A tyrosine in a loop, next door to a phenylalanine, marked this site on a RimJ/RimL family protein N-acetyltransferase from Thalassobacillus. Beside that aromatic pair lay a stretch of sheet mixing greasy and charged side chains, along with a helical patch. The binder was an antibody Fv. All structures and binding effects here came from computation, and none was measured.

The target: MFIETERLHIRTFTLQDAQLLMENKSRFFLEKKINYTKEWPSDGLLAWLPLYVESLEADNQEFGFGPWYTTVRSGTALVGDIGFKAVSFYKEQREISYSVVASKRGRGYAQEAVSALTAWAFNQHISLITAQCDRYNTPSLQVLKKCGYRLYGKEGTILLFKKERNRHE

The starting Fv, numbered sequentially along each chain: VH: EVQLQQSGAELVKPGSSVKISCKTSGDTFESFVMNWVKQSHGKSLEWIGNILPFFDKSRYNQKFKGKATLTVDKSSSTAYIQLNSLTSEDSAVYYCARGGNSKDPFRFFYFGYWGQGTTLTVSS VL: DIVMTQSPASLSASVGDTVTITCRASEFIRYRLTWYQQKQGGSPQLLVYAASKLADAVPSRFSGSGSGTQFSLKINRLQPEDFGTYYCQHVKNYQIAFGGGTKLEIK

Predicted starting complex, target first:
């Protein structure tokens, strides 16, 4: 499953994709026809993937509600990863997390990906998406604000954001 | 920083109902799940259920369906457990508990914040 | 439902001893295993999560290990403040259950 935007393909991990990336990074790049980069995957994504595999094994309807990887629409350059983390035992709430590799930052890719994946989630069973961001991470704060996320709280240096599904539907 | 403050001890008669409160300090109440745990005197912990305040939506351990009702008041950042048709077997300490610090990626694997407990004594 | 079996139910030990407490899950839970300490008159307190990660401010004499269905909590060089009751907990597939507890008493 994938989402196409103006400049991006945003693809979810299959069970096999997640296992392959964890097991053999070079083969993942080769099989997915993605240009090799040392910038990805991050340690954060590698810690995330086992949790996603577990959720899929428990309920195959969790497909798409974990990590996704982002490439340019031409199909060969990796941009980063984006996706959802379960923040409760309730399917209607997810936390969005995203990362753009250093060489691809500053081009609006994060905003484009966040906007598209947020819209996709609200067309599913999701009613609330939260996000968190360190107060000193100005680029990420601007992405969240531009995508319509609203500050609702803080904990230490972490700012807490949310976006609710429009009731118009 | 996050603190969970529970209501005081209760001494009640069999057959009655009781409502125990758990107030959350800080800004995280609405989007974090509140759990309730029973501990009978000298015995193990039992998970009762949880509630997500944003949706006012709850899940229960099957053992406690019909016994416990979980509610919230978002305006006061307070969660409640109501226990009905009380018997001596309901005498216990009741805890509210929440997941860990919002910075911790594993914060939903454990209860990082616990209330002080509320002792319920059901006595004829 | 996943059943957590904790052993031993009680244990007597002296200050300075090393003790090991075990927890077995009836089904595969990977590493979703948490340990709590409860001192008399107090609430449970987090010790270890994700099978082996120490919570903040927990002394390094505590260690957790295991995966799948078999898990252990080890306490080296027991201190007077370590006596109390220890509980394991699983959180998997939106299920939450506690082990029966292990009471650690001074000999």
């Amino acid at each position: 499953m994938f989402i196409e935007t103006e400049r991006l393909h945003i693809r979810t991990f299959t069970l096999q994709d997640a296992q392959l990336l964890m097991e053999n990074k070079s083969r993942f790049f080769l099989e997915k026809k993605i240009n090799y980069t040392k910038e990805w995957p991050s340690d954060g994504l590698l810690a995330w993937l086992p949790l996603y595999v577990e959720s899929l094994e428990a309920d195959n309807q969790e497909f798409g509600f974990g990590p996704w990887y982002t490439t340019v629409r031409s199909g060969t350059a990796l941009v980063g990863d984006i996706g959802f983390k379960a923040v409760s035992f309730y399917k209607e709430q997810r936390e969005i997390s995203y990362s753009v590799v250093a060489s691809k930052r500053g081009r609006g890719y994060a905003q484009e990906a966040v906007s598209a994946l947020t819209a996709w989630a609200f067309n599913q069973h999701i009613s609330l998406i939260t996000a968190q961001c360190d107060r000193y991470n100005t680029p990420s704060l601007q992405v969240l604000k531009k995508c319509g996320y609203r500050l609702y709280g803080k904990e230490g240096t972490i700012l807490l954001f949310k976006k609710e599904r429009n009731r118009h539907e | 920083e996050v603190q969970l403050q529970q209501s005081g001890a209760e001494l009640v008669k069999p057959g009655s109902s009781v409502k125990i409160s758990c107030k959350t300090s800080g800004d995280t109440f609405e989007s974090f799940v509140m759990n309730w745990v029973k501990q009978s005197h000298g015995k193990s912990l039992e998970w009762i259920g949880n509630i997500l305040p944003f949706f006012d939506k709850s899940r229960y351990n099957q053992k406690f369906k019909g016994k416990a009702t979980l509610t919230v008041d978002k305006s006061s950042s307070t969660a409640y457990i109501q226990l009905n048709s009380l018997t001596s077997e309901d005498s216990a300490v009741y805890y509210c508990a929440r997941g860990g610090n919002s910075k911790d990626p594993f914060r939903f694997f454990y209860f990082g914040y616990w209330g002080q407990g509320t002792t319920l004594t059901v006595s004829s | 439902d996943i059943v957590m079996t904790q052993s031993p139910a009680s244990l007597s030990a002296s200050v300075g001893d090393t003790v090991t407490i075990t927890c077995r899950a009836s089904e595969f839970i990977r590493y979703r295993l948490t340990w709590y300490q409860q001192k008399q008159g107090g609430s449970p307190q987090l010790l270890v999560y994700a099978a082996s990660k120490l919570a903040d401010a927990v002394p390094s004499r505590f260690s957790g290990s295991g995966s799948g269905t078999q898990f252990s909590l080890k306490i080296n060089r027991l201190q007077p403040e370590d006596f109390g009751t220890y509980y394991c907990q699983h959180v998997k597939n939106y299920q939450i259950a506690f082990g029966g507890g292990t009471k650690l008493e001074i000999k």

Residues labelled VH or VL belong to the binder, and unlabelled ones to the target. At the start, CDR-H2 gathered around the loop tyrosine, Y90, and CDR-L3 around its neighbor F89. CDR-H1 and CDR-H3 reached the sheet, while CDR-L1 faced the helix. Each design was built on the best so far, the incumbent, and compared with it.

With VH F54W, R98H and R107Y, the binder was predicted to bind much worse. No reliable complex emerged. VH F54 had rested against L128 and E164, VH R98 had grazed E155, and VH R107 had formed a salt bridge with E95. Removing both arginines near glutamates may have hurt, as may the bulkier tryptophan.

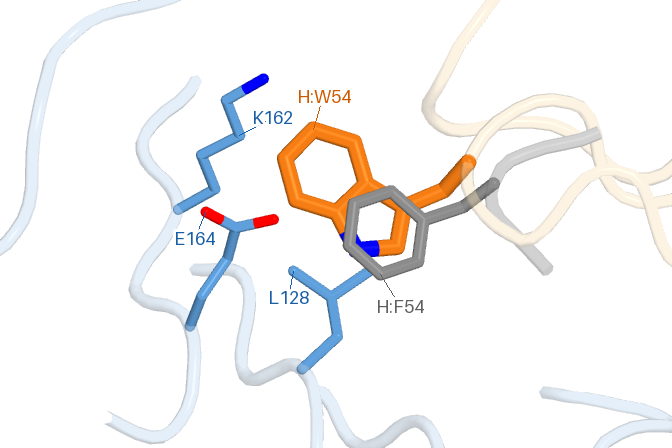
VH F54W near L128, K162 and E164, with the old side chain gray, the new one orange and target residues blue. Here and below, any dashes link polar atoms that lie close in one sampled model; the discussion ignores those that don't recur across predictions.

For VH T28V with VL R30L, the computed verdict was severe impairment, and the binder could not be placed with confidence. VH T28 had only brushed E155 and L160, but VL R30 had touched E54 and paired with E57, a salt bridge leucine cannot make.

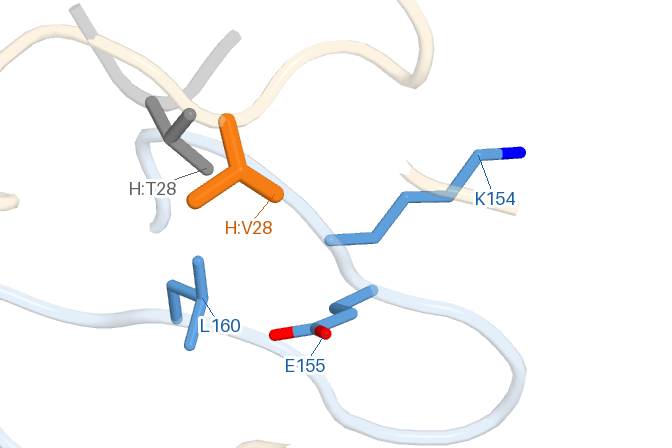
VH T28V near K154, E155 and L160.

VH V33P, F108P and F109Y brought a large gain in predicted affinity and gave a new incumbent. VH P33 kept valine's contacts with S88 and Y90. VH 108 moved from A86 and V87 to V87 and F89, and VH 109 left L51 for F89. VH R107 also picked up V87. Prolines restrict the backbone and may have helped shape the binder around the aromatic loop, though the three substitutions share the credit.

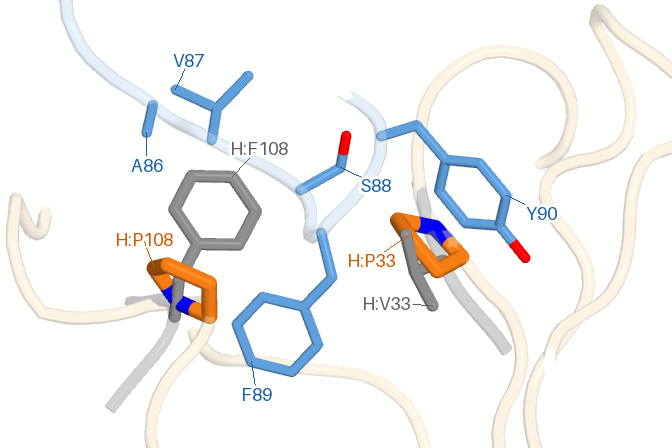
VH F108P and V33P beside A86, V87, S88, F89 and Y90.

Predicted binding with VH E30V, VH S31R and VL I96L trailed the incumbent's badly, with no dependable pose. Previously, VH E30 had paired with K162, VH S31 had hydrogen-bonded to Q93 and Y152, and VL I96 had leaned on F89. Removing an acid and adding a base near a lysine may have been a poor electrostatic match.

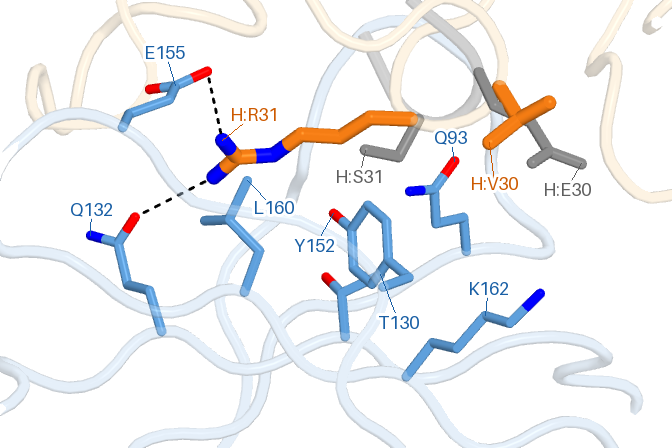
VH S31R and E30V near Q93, Y152 and K162.

Following VH F54L and VL R32K, the modelled binder held on far more weakly. Leucine kept L128 but traded E164 for Y152 and K162. Lysine failed to hold arginine's salt bridge to E54, despite having the same charge. The pose shifted, breaking the VH E30 bridge to K162 and putting VH D27 near the like-charged E155.

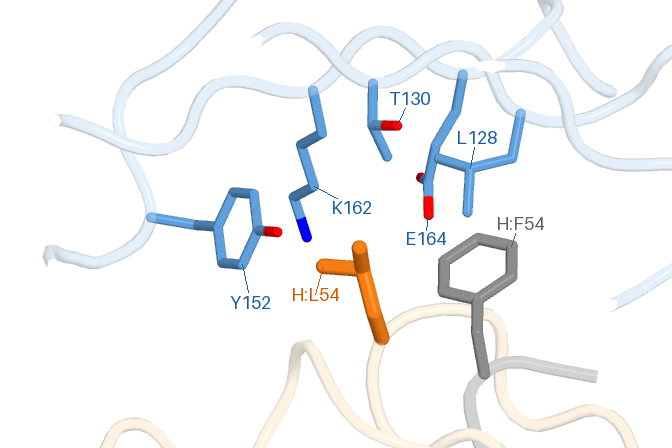
VH F54L near L128, Y152, K162 and E164.

With VH N50A, VH L52Q and VL V91D, the binder was expected to bind worse. Glutamine added hydrogen bonds to Y90 and Q93, but alanine gave up asparagine's bonds to Y90 and merely touched F89. Aspartate lost valine's contact with F89, and VH R59 let go of the loop. The new polar bonds apparently could not cover those losses.

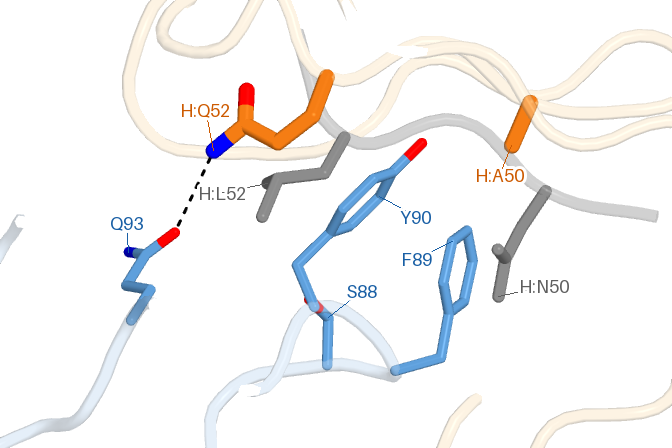
VH L52Q and N50A near S88, F89, Y90 and Q93.

The predicted verdict on VH P105V, VH Y109G and VL R32K was a steep decline, without a trustworthy complex. VH P105 had scarcely reached L51, but may have stiffened CDR-H3. Glycine removed a ring that had lain against F89, and the arginine paired with E54 was again replaced.

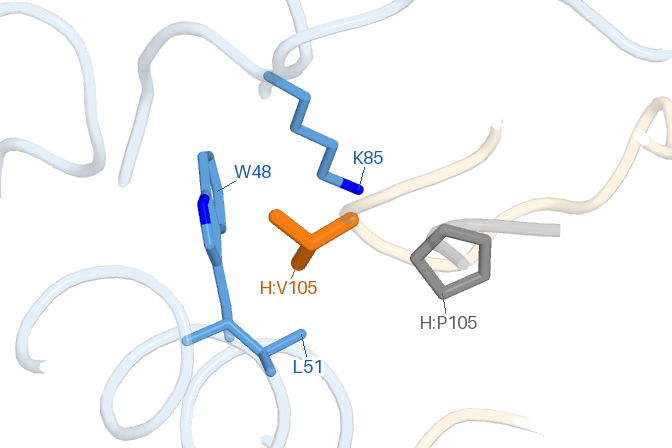
VH P105V near W48, L51 and K85.

VH L52V with S102P produced a loss in computed affinity. The shorter valine only skimmed Y90 and Q93, where leucine had made firm contact. Proline kept a backbone hydrogen bond to Q132 and touched E155 and L160, but lacking a hydroxyl and an amide hydrogen, it dropped serine's other bonds to Q132 and E155.

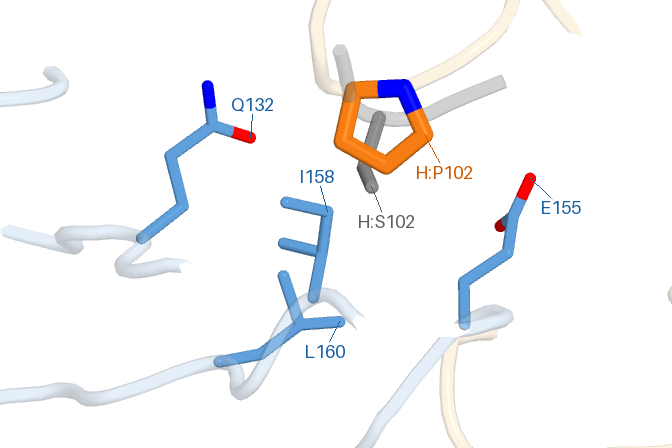
VH S102P near Q132, E155, I158 and L160.

Modelled binding with VH K103R, VH P108F and VL R32Y fell far short of the incumbent's, and no pose was convincing. VH K103 had lain against I158. The design restored the original phenylalanine where proline had met V87 and F89, and its tyrosine could not supply a salt bridge to E54.

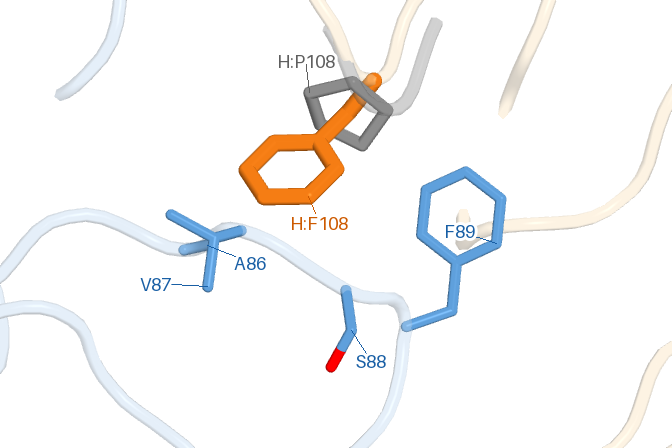
VH P108F, laid onto the earlier design's pose, beside A86, V87, S88 and F89.

Following VH L52S, VH P108W and VL V91I, predicted binding was much weaker. Serine kept Y90 and gained a backbone hydrogen bond there, but lost Q93. Tryptophan touched V87 and S88 instead of V87 and F89, while isoleucine preserved valine's contact with F89. VH D27, S31 and R59 each lost a hydrogen bond, suggesting a poorer overall fit.

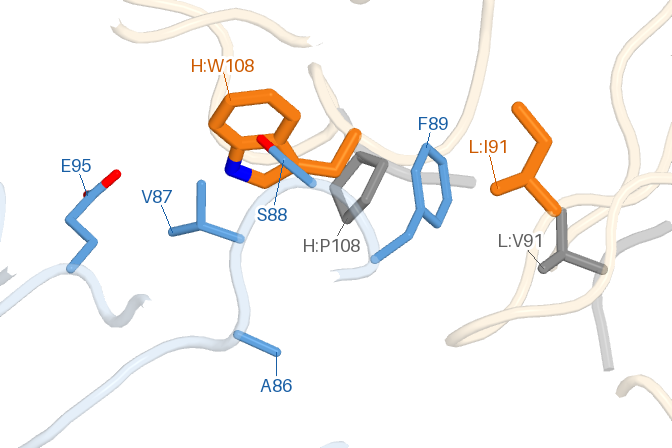
VH P108W and VL V91I near V87, S88 and F89.

Given VH L52W, VH P108L and VL Y94W, the binder was predicted to bind far worse, and its position was uncertain. All three original residues had touched F89 or Y90, and all three replacements were larger, so crowding was a plausible cause.

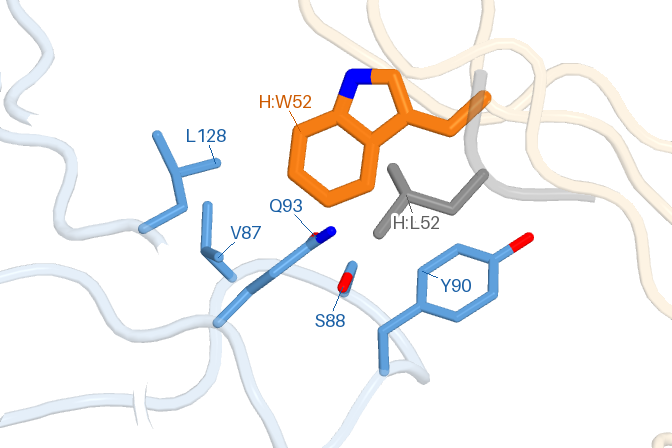
VH L52W near S88, Y90 and Q93.

For VH T28G, VH F55Y and VL Y94R, the computed verdict was heavy impairment, with no credible pose to inspect. VH T28 had contacted E155, VH F55 had covered E92, Q93 and L128, and VL Y94 had met F89. A new hydroxyl and a new charge may have sat badly in those contacts.

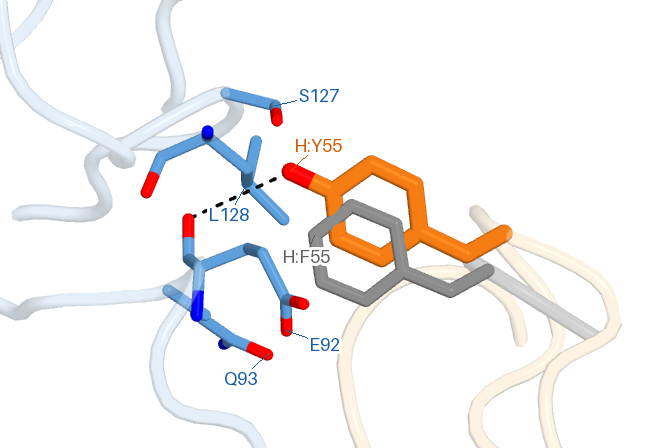
VH F55Y near E92, Q93, S127 and L128.

VH S31R, F106W and R107H caused a large drop in predicted affinity and left the complex unresolved. VH S31 had bonded to Q93 and Y152, and VH F106 had touched L51. Histidine, shorter and mostly uncharged, was an unlikely stand-in for the arginine that had reached V87 and E95.

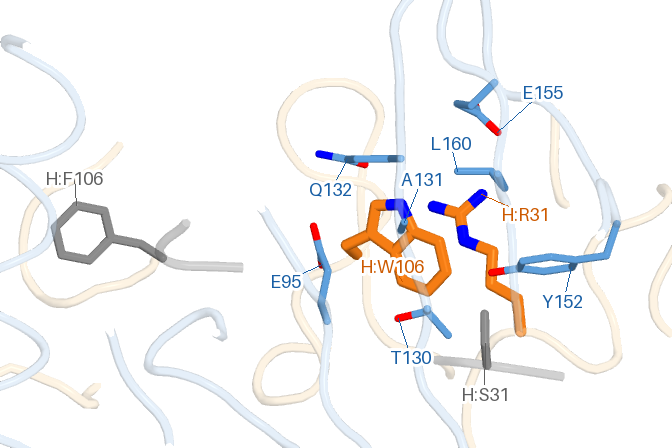
VH S31R and F106W, with target residues including E95, Q132, Y152 and E155.

Predicted binding with VH S31Y and N101S surpassed the incumbent's, and both substitutions were kept. Tyrosine retained the backbone hydrogen bond to Q93, spread across L128, Y152 and K162, and hydrogen-bonded to K162, although VH E30 lost its salt bridge there. VH 101 only grazed E155 before and after. The tyrosine therefore looked the likelier contributor, its ring and hydroxyl suiting a partly greasy, partly charged surface.

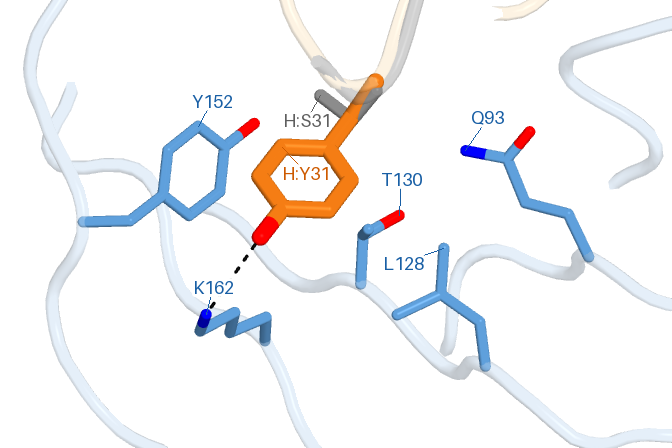
VH S31Y near Q93, L128, Y152 and K162.

Following VH Y31G, VH Y109F and VL Y94D, the binder was expected to bind more weakly. Glycine kept only the backbone bond to Q93, abandoning L128, Y152 and K162. Aspartate hardly reached F89, where tyrosine had rested. VH 109 had no stable contact in either model, so the two lost rings were the more obvious explanation.

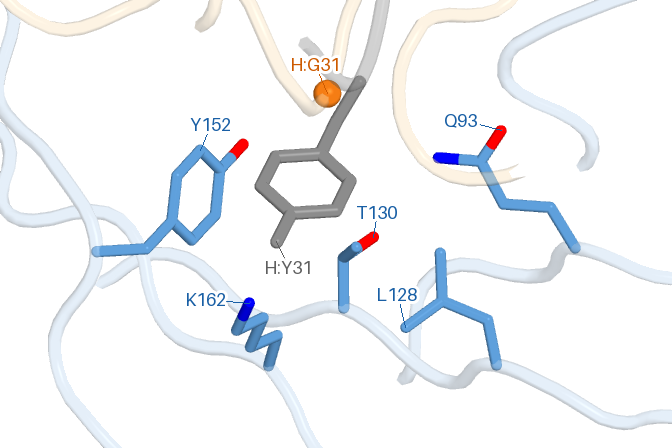
VH Y31G near Q93, L128, Y152 and K162.

With VH I51R, L52V and F55P, the binder was modelled as binding far worse. Arginine lost isoleucine's faint touch on Y90, and valine kept Y90 but not Q93. Proline left E92 and Q93 and only brushed S127. The VH K57 salt bridge to E92 also vanished, so CDR-H2 seemed to have loosened along this edge.

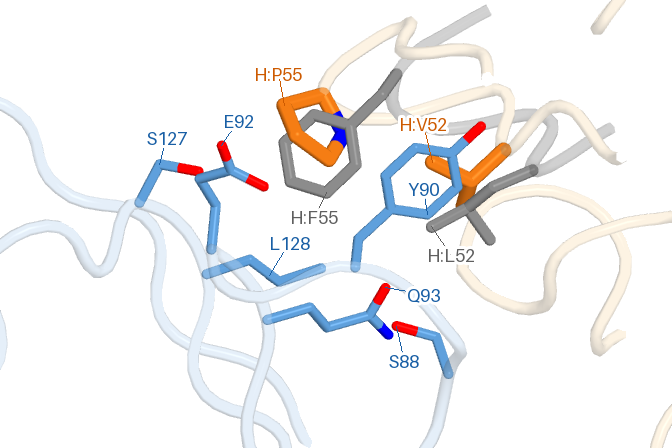
VH F55P and L52V near Y90, E92, Q93 and S127.

For VH F54Y, VL R30F and VL Y94L, the predicted verdict was improvement, and this design became the incumbent. Tyrosine kept phenylalanine's contacts with L128 and E164 and added a hydrogen bond to E164. VL F30 exchanged arginine's contacts with E54 and E57 for nonpolar ones with P50 and L51, and VL L94 still met F89. The pose shifted, bringing VH T28 onto Y152 and VH F32 onto L160, so no single substitution could claim the gain.

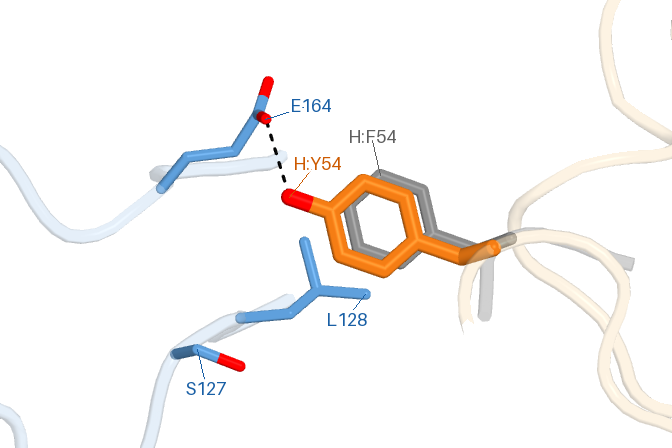
VH F54Y near S127, L128 and E164.

That design was the best overall, with a confidently modelled interface and far better predicted binding than the start. It carried VH S31Y, V33P, F54Y, N101S, F108P and F109Y, plus VL R30F and Y94L.

The final Fv: VH: EVQLQQSGAELVKPGSSVKISCKTSGDTFEYFPMNWVKQSHGKSLEWIGNILPYFDKSRYNQKFKGKATLTVDKSSSTAYIQLNSLTSEDSAVYYCARGGSSKDPFRPYYFGYWGQGTTLTVSS VL: DIVMTQSPASLSASVGDTVTITCRASEFIFYRLTWYQQKQGGSPQLLVYAASKLADAVPSRFSGSGSGTQFSLKINRLQPEDFGTYYCQHVKNLQIAFGGGTKLEIK

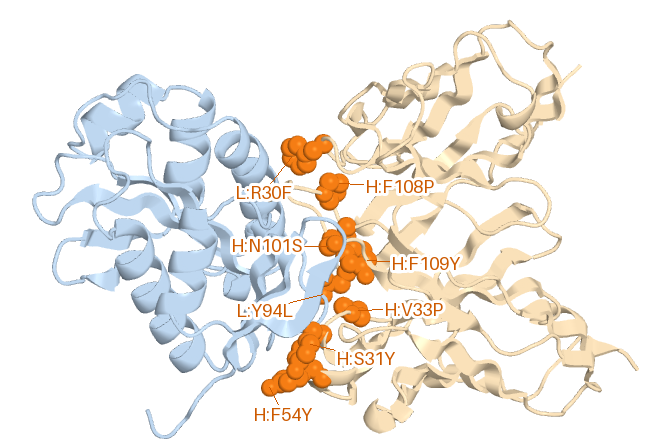
The final complex, with the target pale blue, the binder pale orange and side chains that differ from the start as orange spheres.

Because substitutions always came in groups, the lessons for single positions remained inferences. The predictions favored a close fit around F89 and Y90. F89 took nonpolar or aromatic partners at VL 94, VL 96 and VH 109. Y90 took hydrogen bonds from VH N50, K57 and R59 and cover from VH L52, with VH F55 over neighboring E92 and Q93. Prolines at VH 33 and 108 arrived with the largest gain.

On the sheet, the models preferred tyrosines at VH 31 and 54, with rings against L128 and hydrogen bonds to K162 and E164, and serine at VH 102 beside Q132. On the helix, they accepted phenylalanine at VL 30 against P50 and L51. They also favored keeping the arginines at VH 107 and VL 32, opposite E95 and E54.

The predictions argued against replacing those arginines or VH L52, enlarging VH P108, putting arginine or glycine at VH 31, and placing charged side chains beside F89 at VL 91 or 94.